Interviewer: The target is an SCP domain-containing protein from Schistosoma japonicum.

Target sequence: MSKLQWSYQLAKLAENWTIHCIPKTSGLKFRNSSKWTYVGQNVAVVSKIRDAPAVWFNQHRNYNYTKNVCAAQKICADYKQLAYASTTHIGCAYKFCEKLNGTGKILVVCNYGPGYVI

Starting binder: DKLEKFLKKIEKKIKNPKVKKEFKEIAKEFKKELKKAKNDDDEEEKILEFLLEIMKLLGQYEGFDFFDLN

This is the structural model for those sequences.
Amino acid sequence: MSKLQWSYQLAKLAENWTIHCIPKTSGLKFRNSSKWTYVGQNVAVVSKIRDAPAVWFNQHRNYNYTKNVCAAQKICADYKQLAYASTTHIGCAYKFCEKLNGTGKILVVCNYGPGYVI
Amino acid sequence: DKLEKFLKKIEKKIKNPKVKKEFKEIAKEFKKELKKAKNDDDEEEKILEFLLEIMKLLGQYEGFDFFDLN
């Protein structure tokens, strides 16, 4: 059974990234772990924490499963990470980032072990 | 109350019987874990975990627009 387990290490790494209030995926040095060769990450700025997974998942609309490619000039990385079958663990954190511009001010960061590579 | 209604909406939109069965198992475990939540932050973490798990399931077997559930 390939179910996800919560990792407090991955959540701690996510929390450490949220404190900077940067709405971008961290550099690899900020999510280094002895347990996984690669830690994947999804980042979203939302009005409700519960909206972040949907923001990432809906990138599936840009993905061509027959050709195994993302549509030109579109983004599929968050969806591909979220749906990566080999991922076994996740850990997330969130922070209210008062200074972020836009409609949402909650930064949600989720780390994945193992992460999706391409 | 509202949780049960939400879960039934998702279940009804799943076409594959094997995926529907697995969704029901995940939802049952989620409801059990949610009762154990110690505070609002713990509750949000359990909800995130559940949503990521069902979307991983749906992404593997069915193309599924989560925003169209409503």

Designer: Every structure and effect here comes from computer prediction rather than measurement.

Interviewer: Binder E49 rests against target W6 and I90. Is E49Y expected to keep, gain or lose binding?

Designer: Likely to keep it. Tyrosine retains both contacts and hydrogen-bonds to the target's L4 backbone, but binder D41 loses its bond to target Y94.

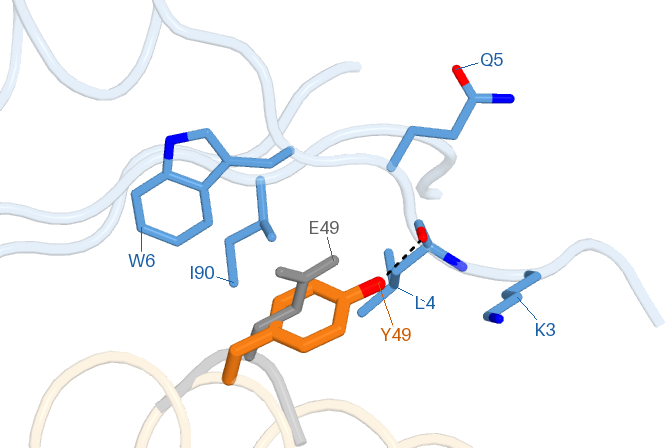
E49Y near target L4, W6 and I90, with the old side chain gray, the new one orange and target residues blue. Throughout, dashed lines are the polar contacts of just the one model drawn; the text follows the consensus of the predictions, so the two can differ.

Interviewer: Binder E45 touches target W6, and L58 grazes target F57. What is predicted for E45Q with L58F?

Designer: Unchanged. Glutamine stays against W6 and the new ring meets F57, but binder F64 loses that same partner, perhaps cancelling any benefit.

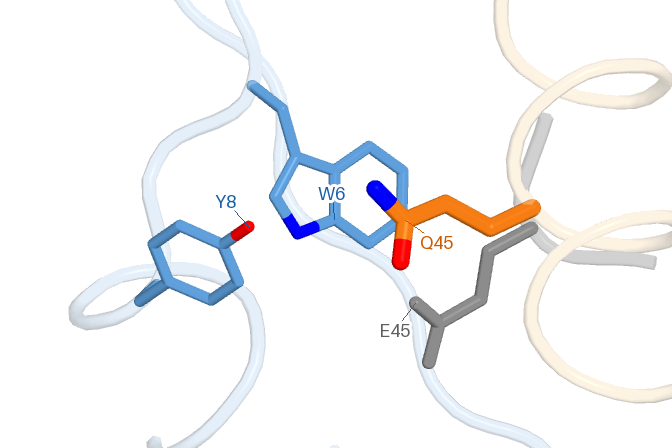
E45Q beside target W6 and Y8.

Interviewer: In the binder's tail, F64 contacts target F57 and H60, while D65 forms a salt bridge with target R61. Which way does predicted affinity move with F64I and D65S?

Designer: It stays put. Neither replacement makes a lasting contact, so these tail interactions seem dispensable here.

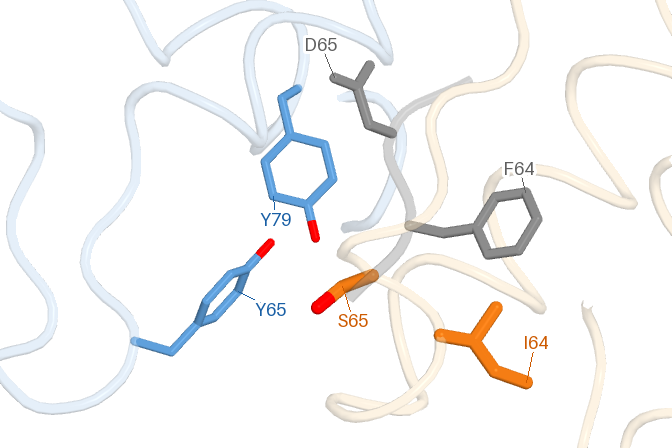
F64I and D65S near target Y65 and Y79, with the old binder overlaid on the new pose.

Interviewer: Binder E53 lies against target K3. Should E53L, paired with F64T at that tail position, keep, gain or lose binding?

Designer: Likely to lose binding. Leucine shifts to target L4, threonine finds no steady partner, and the bridge to target R61 disappears. The previous mutant tolerated similar tail losses, so the contacts leave this decline unexplained.

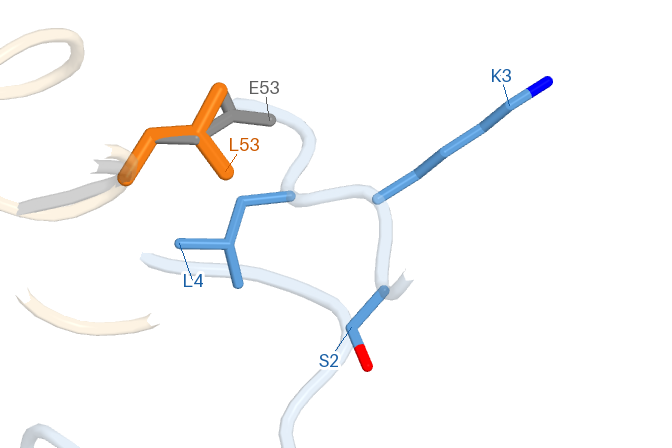
E53L beside target S2, K3 and L4.

Interviewer: Binder K56 touches target L4, A83 and A85, and hydrogen-bonds to the backbone of A85 and T87. What is the forecast for K56I with D65N, at the salt bridge?

Designer: A steep decline, with no reliable bound arrangement predicted. Isoleucine's side chain cannot donate those hydrogen bonds. Since a mutant containing D65S held up, I suspect losing the lysine, though neither change is isolated.

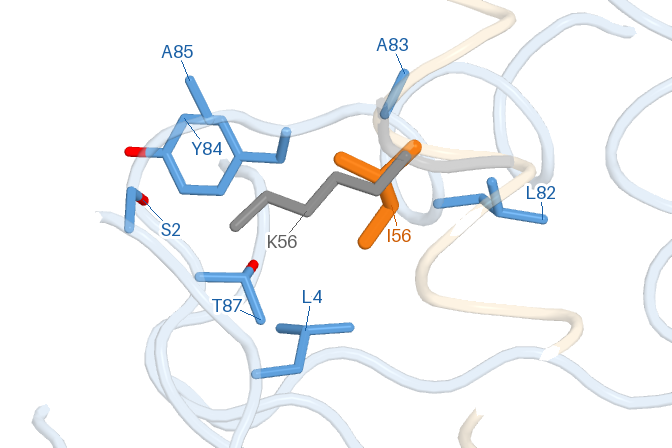
K56I near target L4, A85 and T87, with the mutant overlaid on the earlier pose.

Interviewer: Back to binder E53, next to target K3. Where does E53K send the modelled affinity?

Designer: Nowhere much. Lysine contacts target L4 instead. Tolerating a charge reversal suggests that the glutamate's attraction to K3 matters little.

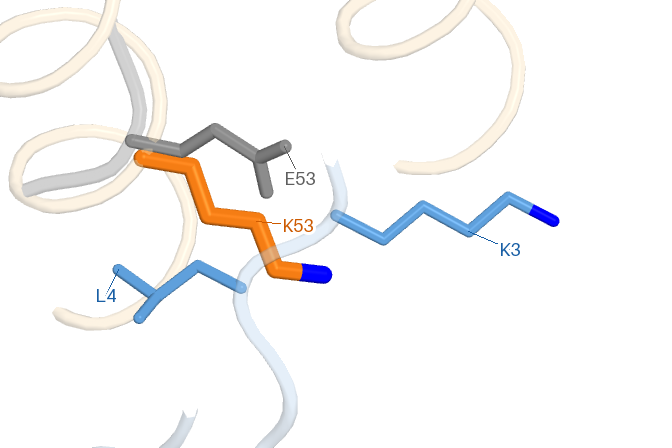
E53K beside target K3 and L4.

Interviewer: Would E49F, replacing the glutamate against target W6 and I90, be expected to keep, gain or lose binding?

Designer: Likely to gain, and it becomes the current lead. The ring lies along target L4, Q5 and W6. A wholly nonpolar ring may suit this patch better than a carboxylate, though the contacts don't show why tyrosine brings no similar gain.

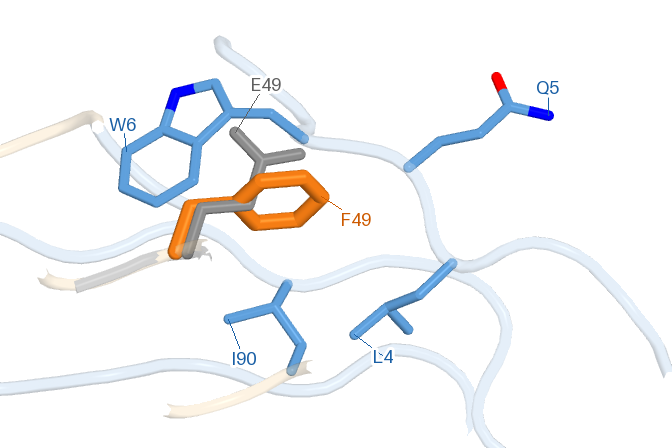
E49F among target L4, Q5, W6 and I90.

Interviewer: With F49 in place, binder E45 still meets target W6, and D65 pairs with target R61. Your short prediction for E45F with D65E?

Designer: No difference. Phenylalanine extends to target A93 and Y94, while the longer glutamate only brushes R61. The effects may offset each other, or both be small.

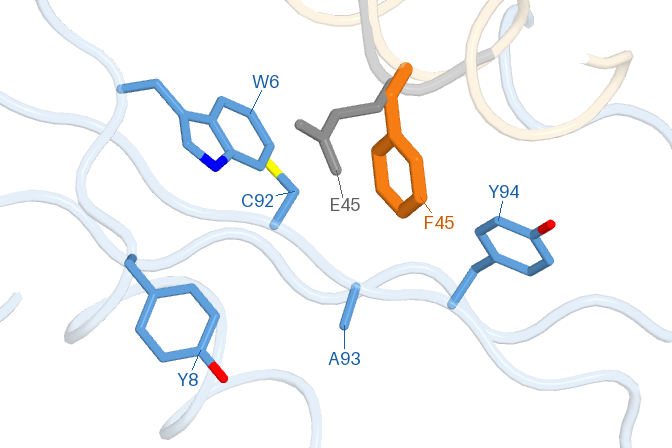
E45F near target W6, A93 and Y94.

Interviewer: The backbone of binder G59 hydrogen-bonds to target Y79. Which direction does G59A take the computed affinity?

Designer: It holds level. Alanine fits against target Y79 and A83, but the hydrogen bond and a few other contacts drop away, apparently an even trade.

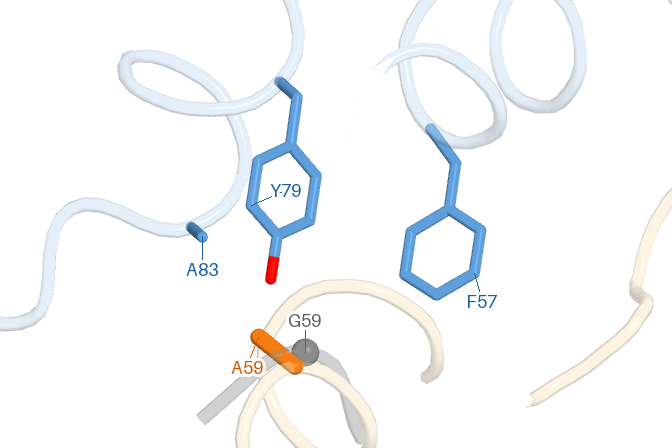
G59A near target F57, Y79 and A83.

Interviewer: Binder E45 borders target W6, and Q60 borders target A85. Do you expect E45K with Q60H to keep, gain or lose binding?

Designer: Likely to gain, so both join the current lead. Lysine spans target W6 and Y94, whereas histidine has no stable contact. A long, positively charged side chain can suit aromatic rings, but neither change can be credited separately.

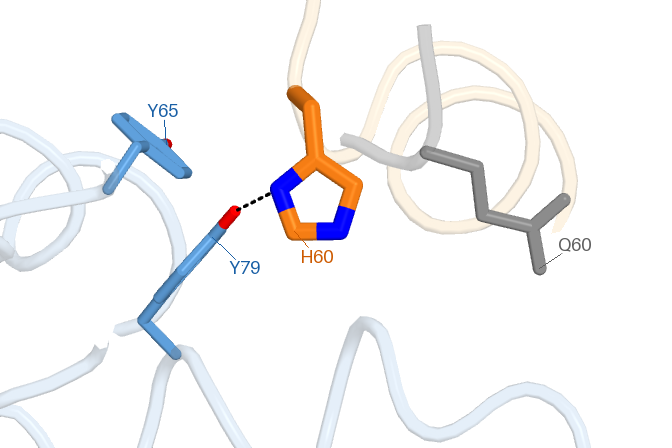
Q60H near target Y65 and Y79, with the old binder overlaid on the new pose.

Interviewer: Binder F49 covers target L4, Q5 and W6, and L58 skims target F57. A verdict on the predicted effect of F49H with L58F?

Designer: None. Histidine touches target Q5, W6 and I90 and hydrogen-bonds to the L4 backbone, while F58 makes no lasting contact. That bond may compensate for a smaller, more polar ring.

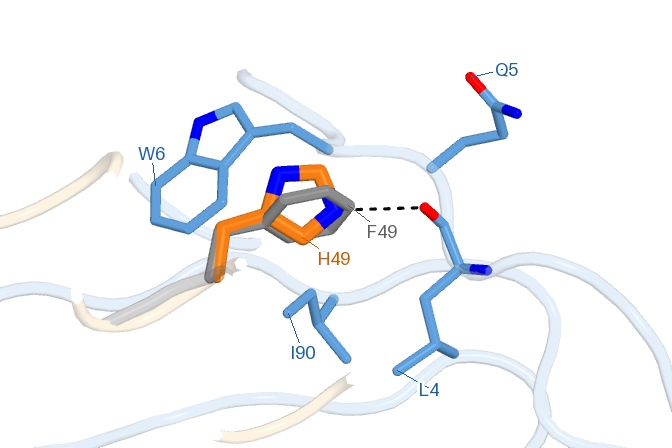
F49H among target L4, Q5, W6 and I90.

Interviewer: Binder F67 leans on target N58. Does predicted affinity rise or fall with F67Y?

Designer: Neither. Tyrosine keeps N58 and adds a hydrogen bond to target R61, which may be worth little if water competes for it.

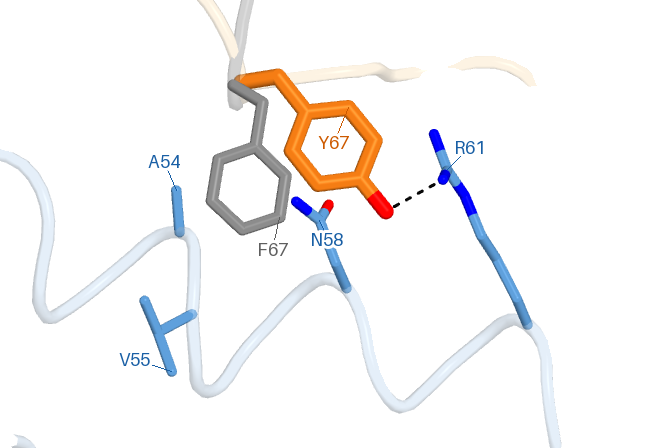
F67Y beside target N58 and R61.

Interviewer: The binder's terminal N70 has no regular partner. Is N70Y likely to keep, gain or lose binding?

Designer: Likely to keep it. The ring only grazes target R50 and D51, probably too lightly to matter.

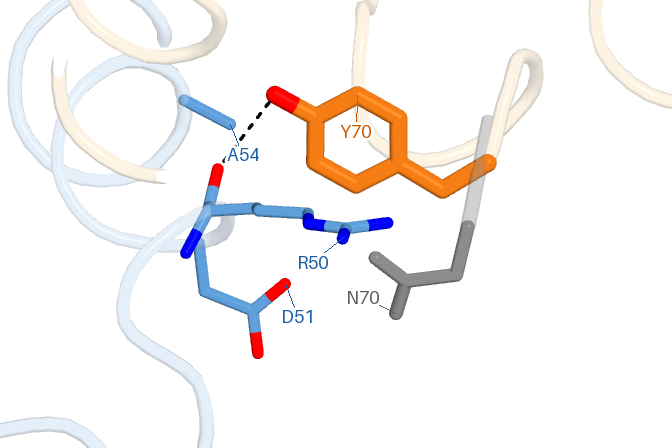
N70Y near target R50, D51 and A54.

Interviewer: E29, in the binder's second helix, just reaches target K3, and F67 meets target N58. Briefly, what is expected of E29Y with F67W?

Designer: Little change. Tyrosine settles against K3, and tryptophan swaps N58 for target R61. Extra aromatic bulk at these edges seems to offer nothing.

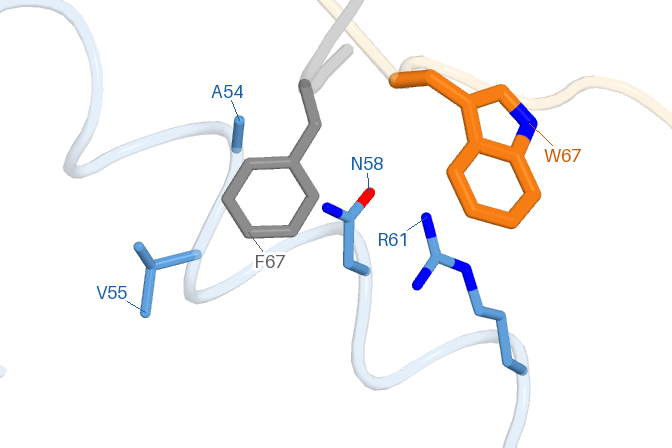
F67W near target N58 and R61.

Interviewer: Binder G59 has its backbone bond to target Y79, and Y61 has no consistent contact. Which way does modelled affinity go with G59A and Y61E?

Designer: Upward, and the current lead takes both. Alanine nestles against target Y79 and A83, with backbone bonds to target Y65 and Y79. Glutamate makes no steady contact. G59A alone was neutral in an earlier lead, so the gain may depend on Y61E or on the changes adopted since.

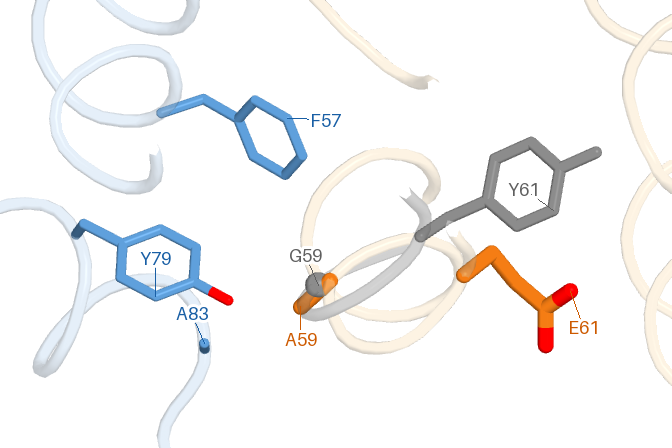
G59A and Y61E, with target F57, Y79 and A83.

Interviewer: Binder M55 touches target P53, A54, F57 and L82. F66 touches target A54 and F57 and makes a backbone bond to N58. Should M55S with F66P keep, gain or lose binding?

Designer: Likely to gain, making this the current lead. Serine retains target F57 and L82, and proline retains F57. Binder H60 now bonds to the target's A83 backbone, and binder D65 moves against target F57 and H60. Smaller side chains and a stiffer loop may let the tail settle differently, though the two contributions can't be separated.

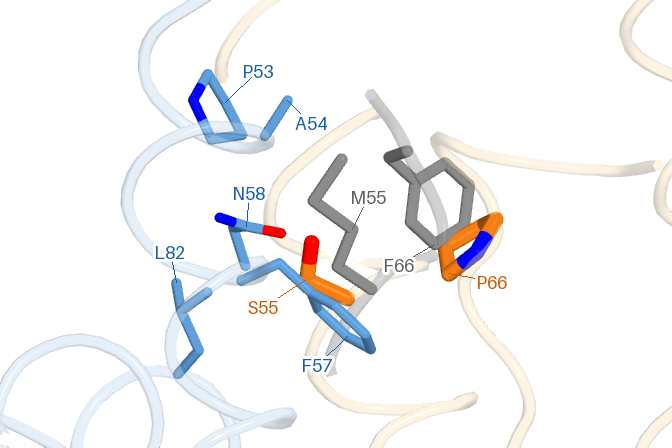
M55S and F66P near target P53, A54, F57, N58 and L82.

Interviewer: Binder K56 still bonds to the backbone of target A85 and T87, and A59 sits against target F57, Y79 and A83. In brief, what is predicted for K56M with A59G?

Designer: A large decline. Methionine touches target L4, T87, I90 and Y112 but loses the lysine's hydrogen bonds. Glycine keeps only a backbone bond to Y79. Earlier leads managed with glycine, so K56M is the likelier cause, though both may contribute.

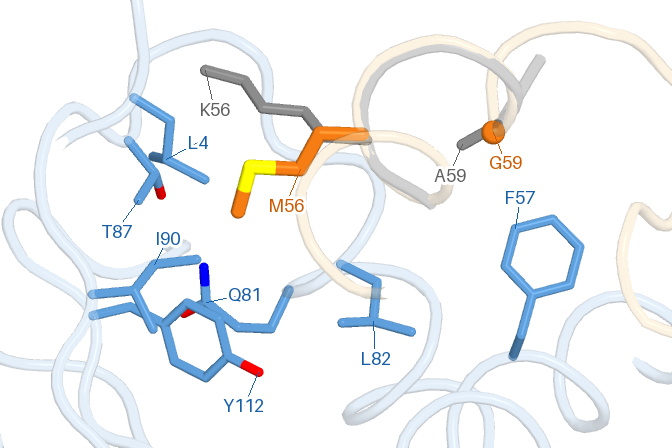
K56M and A59G near target L4, F57, T87, I90 and Y112.

Interviewer: Which design comes out best overall?

Designer: The one carrying E45K, E49F, M55S, G59A, Q60H, Y61E and F66P. It is predicted to bind far better than the start, with a confidently modelled interface.

Final binder: DKLEKFLKKIEKKIKNPKVKKEFKEIAKEFKKELKKAKNDDDEEKKILFFLLEISKLLAHEEGFDPFDLN

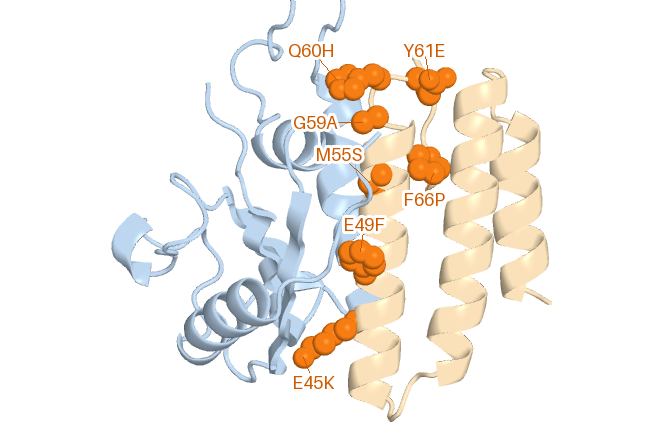
The final complex, with the target pale blue, the binder pale orange and side chains that differ from the start as orange spheres.

Interviewer: What does this target want from a binder?

Designer: The predictions favor an interface carried by the binder's third helix. Its leucines at 48, 51 and 52 cover the area around target P53, and E44 pairs with target R50, although these positions were never varied. Phenylalanine at binder 49 is the one isolated gain, with histidine a possible substitute. Lysine at 56 appears central, presumably because its amine bonds to the target backbone at A85 and T87.

As parts of pairs, the predictions also favor lysine at binder 45 with histidine at 60, alanine at 59 with glutamate at 61, and serine at 55 with proline at 66. That last pair puts compact residues against target F57.

Avoid nonpolar replacements for binder K56, since both mutants containing one suffer large predicted losses, and avoid pairing E53L with F64T. Expect little from larger rings at binder positions 29, 58, 67 and 70.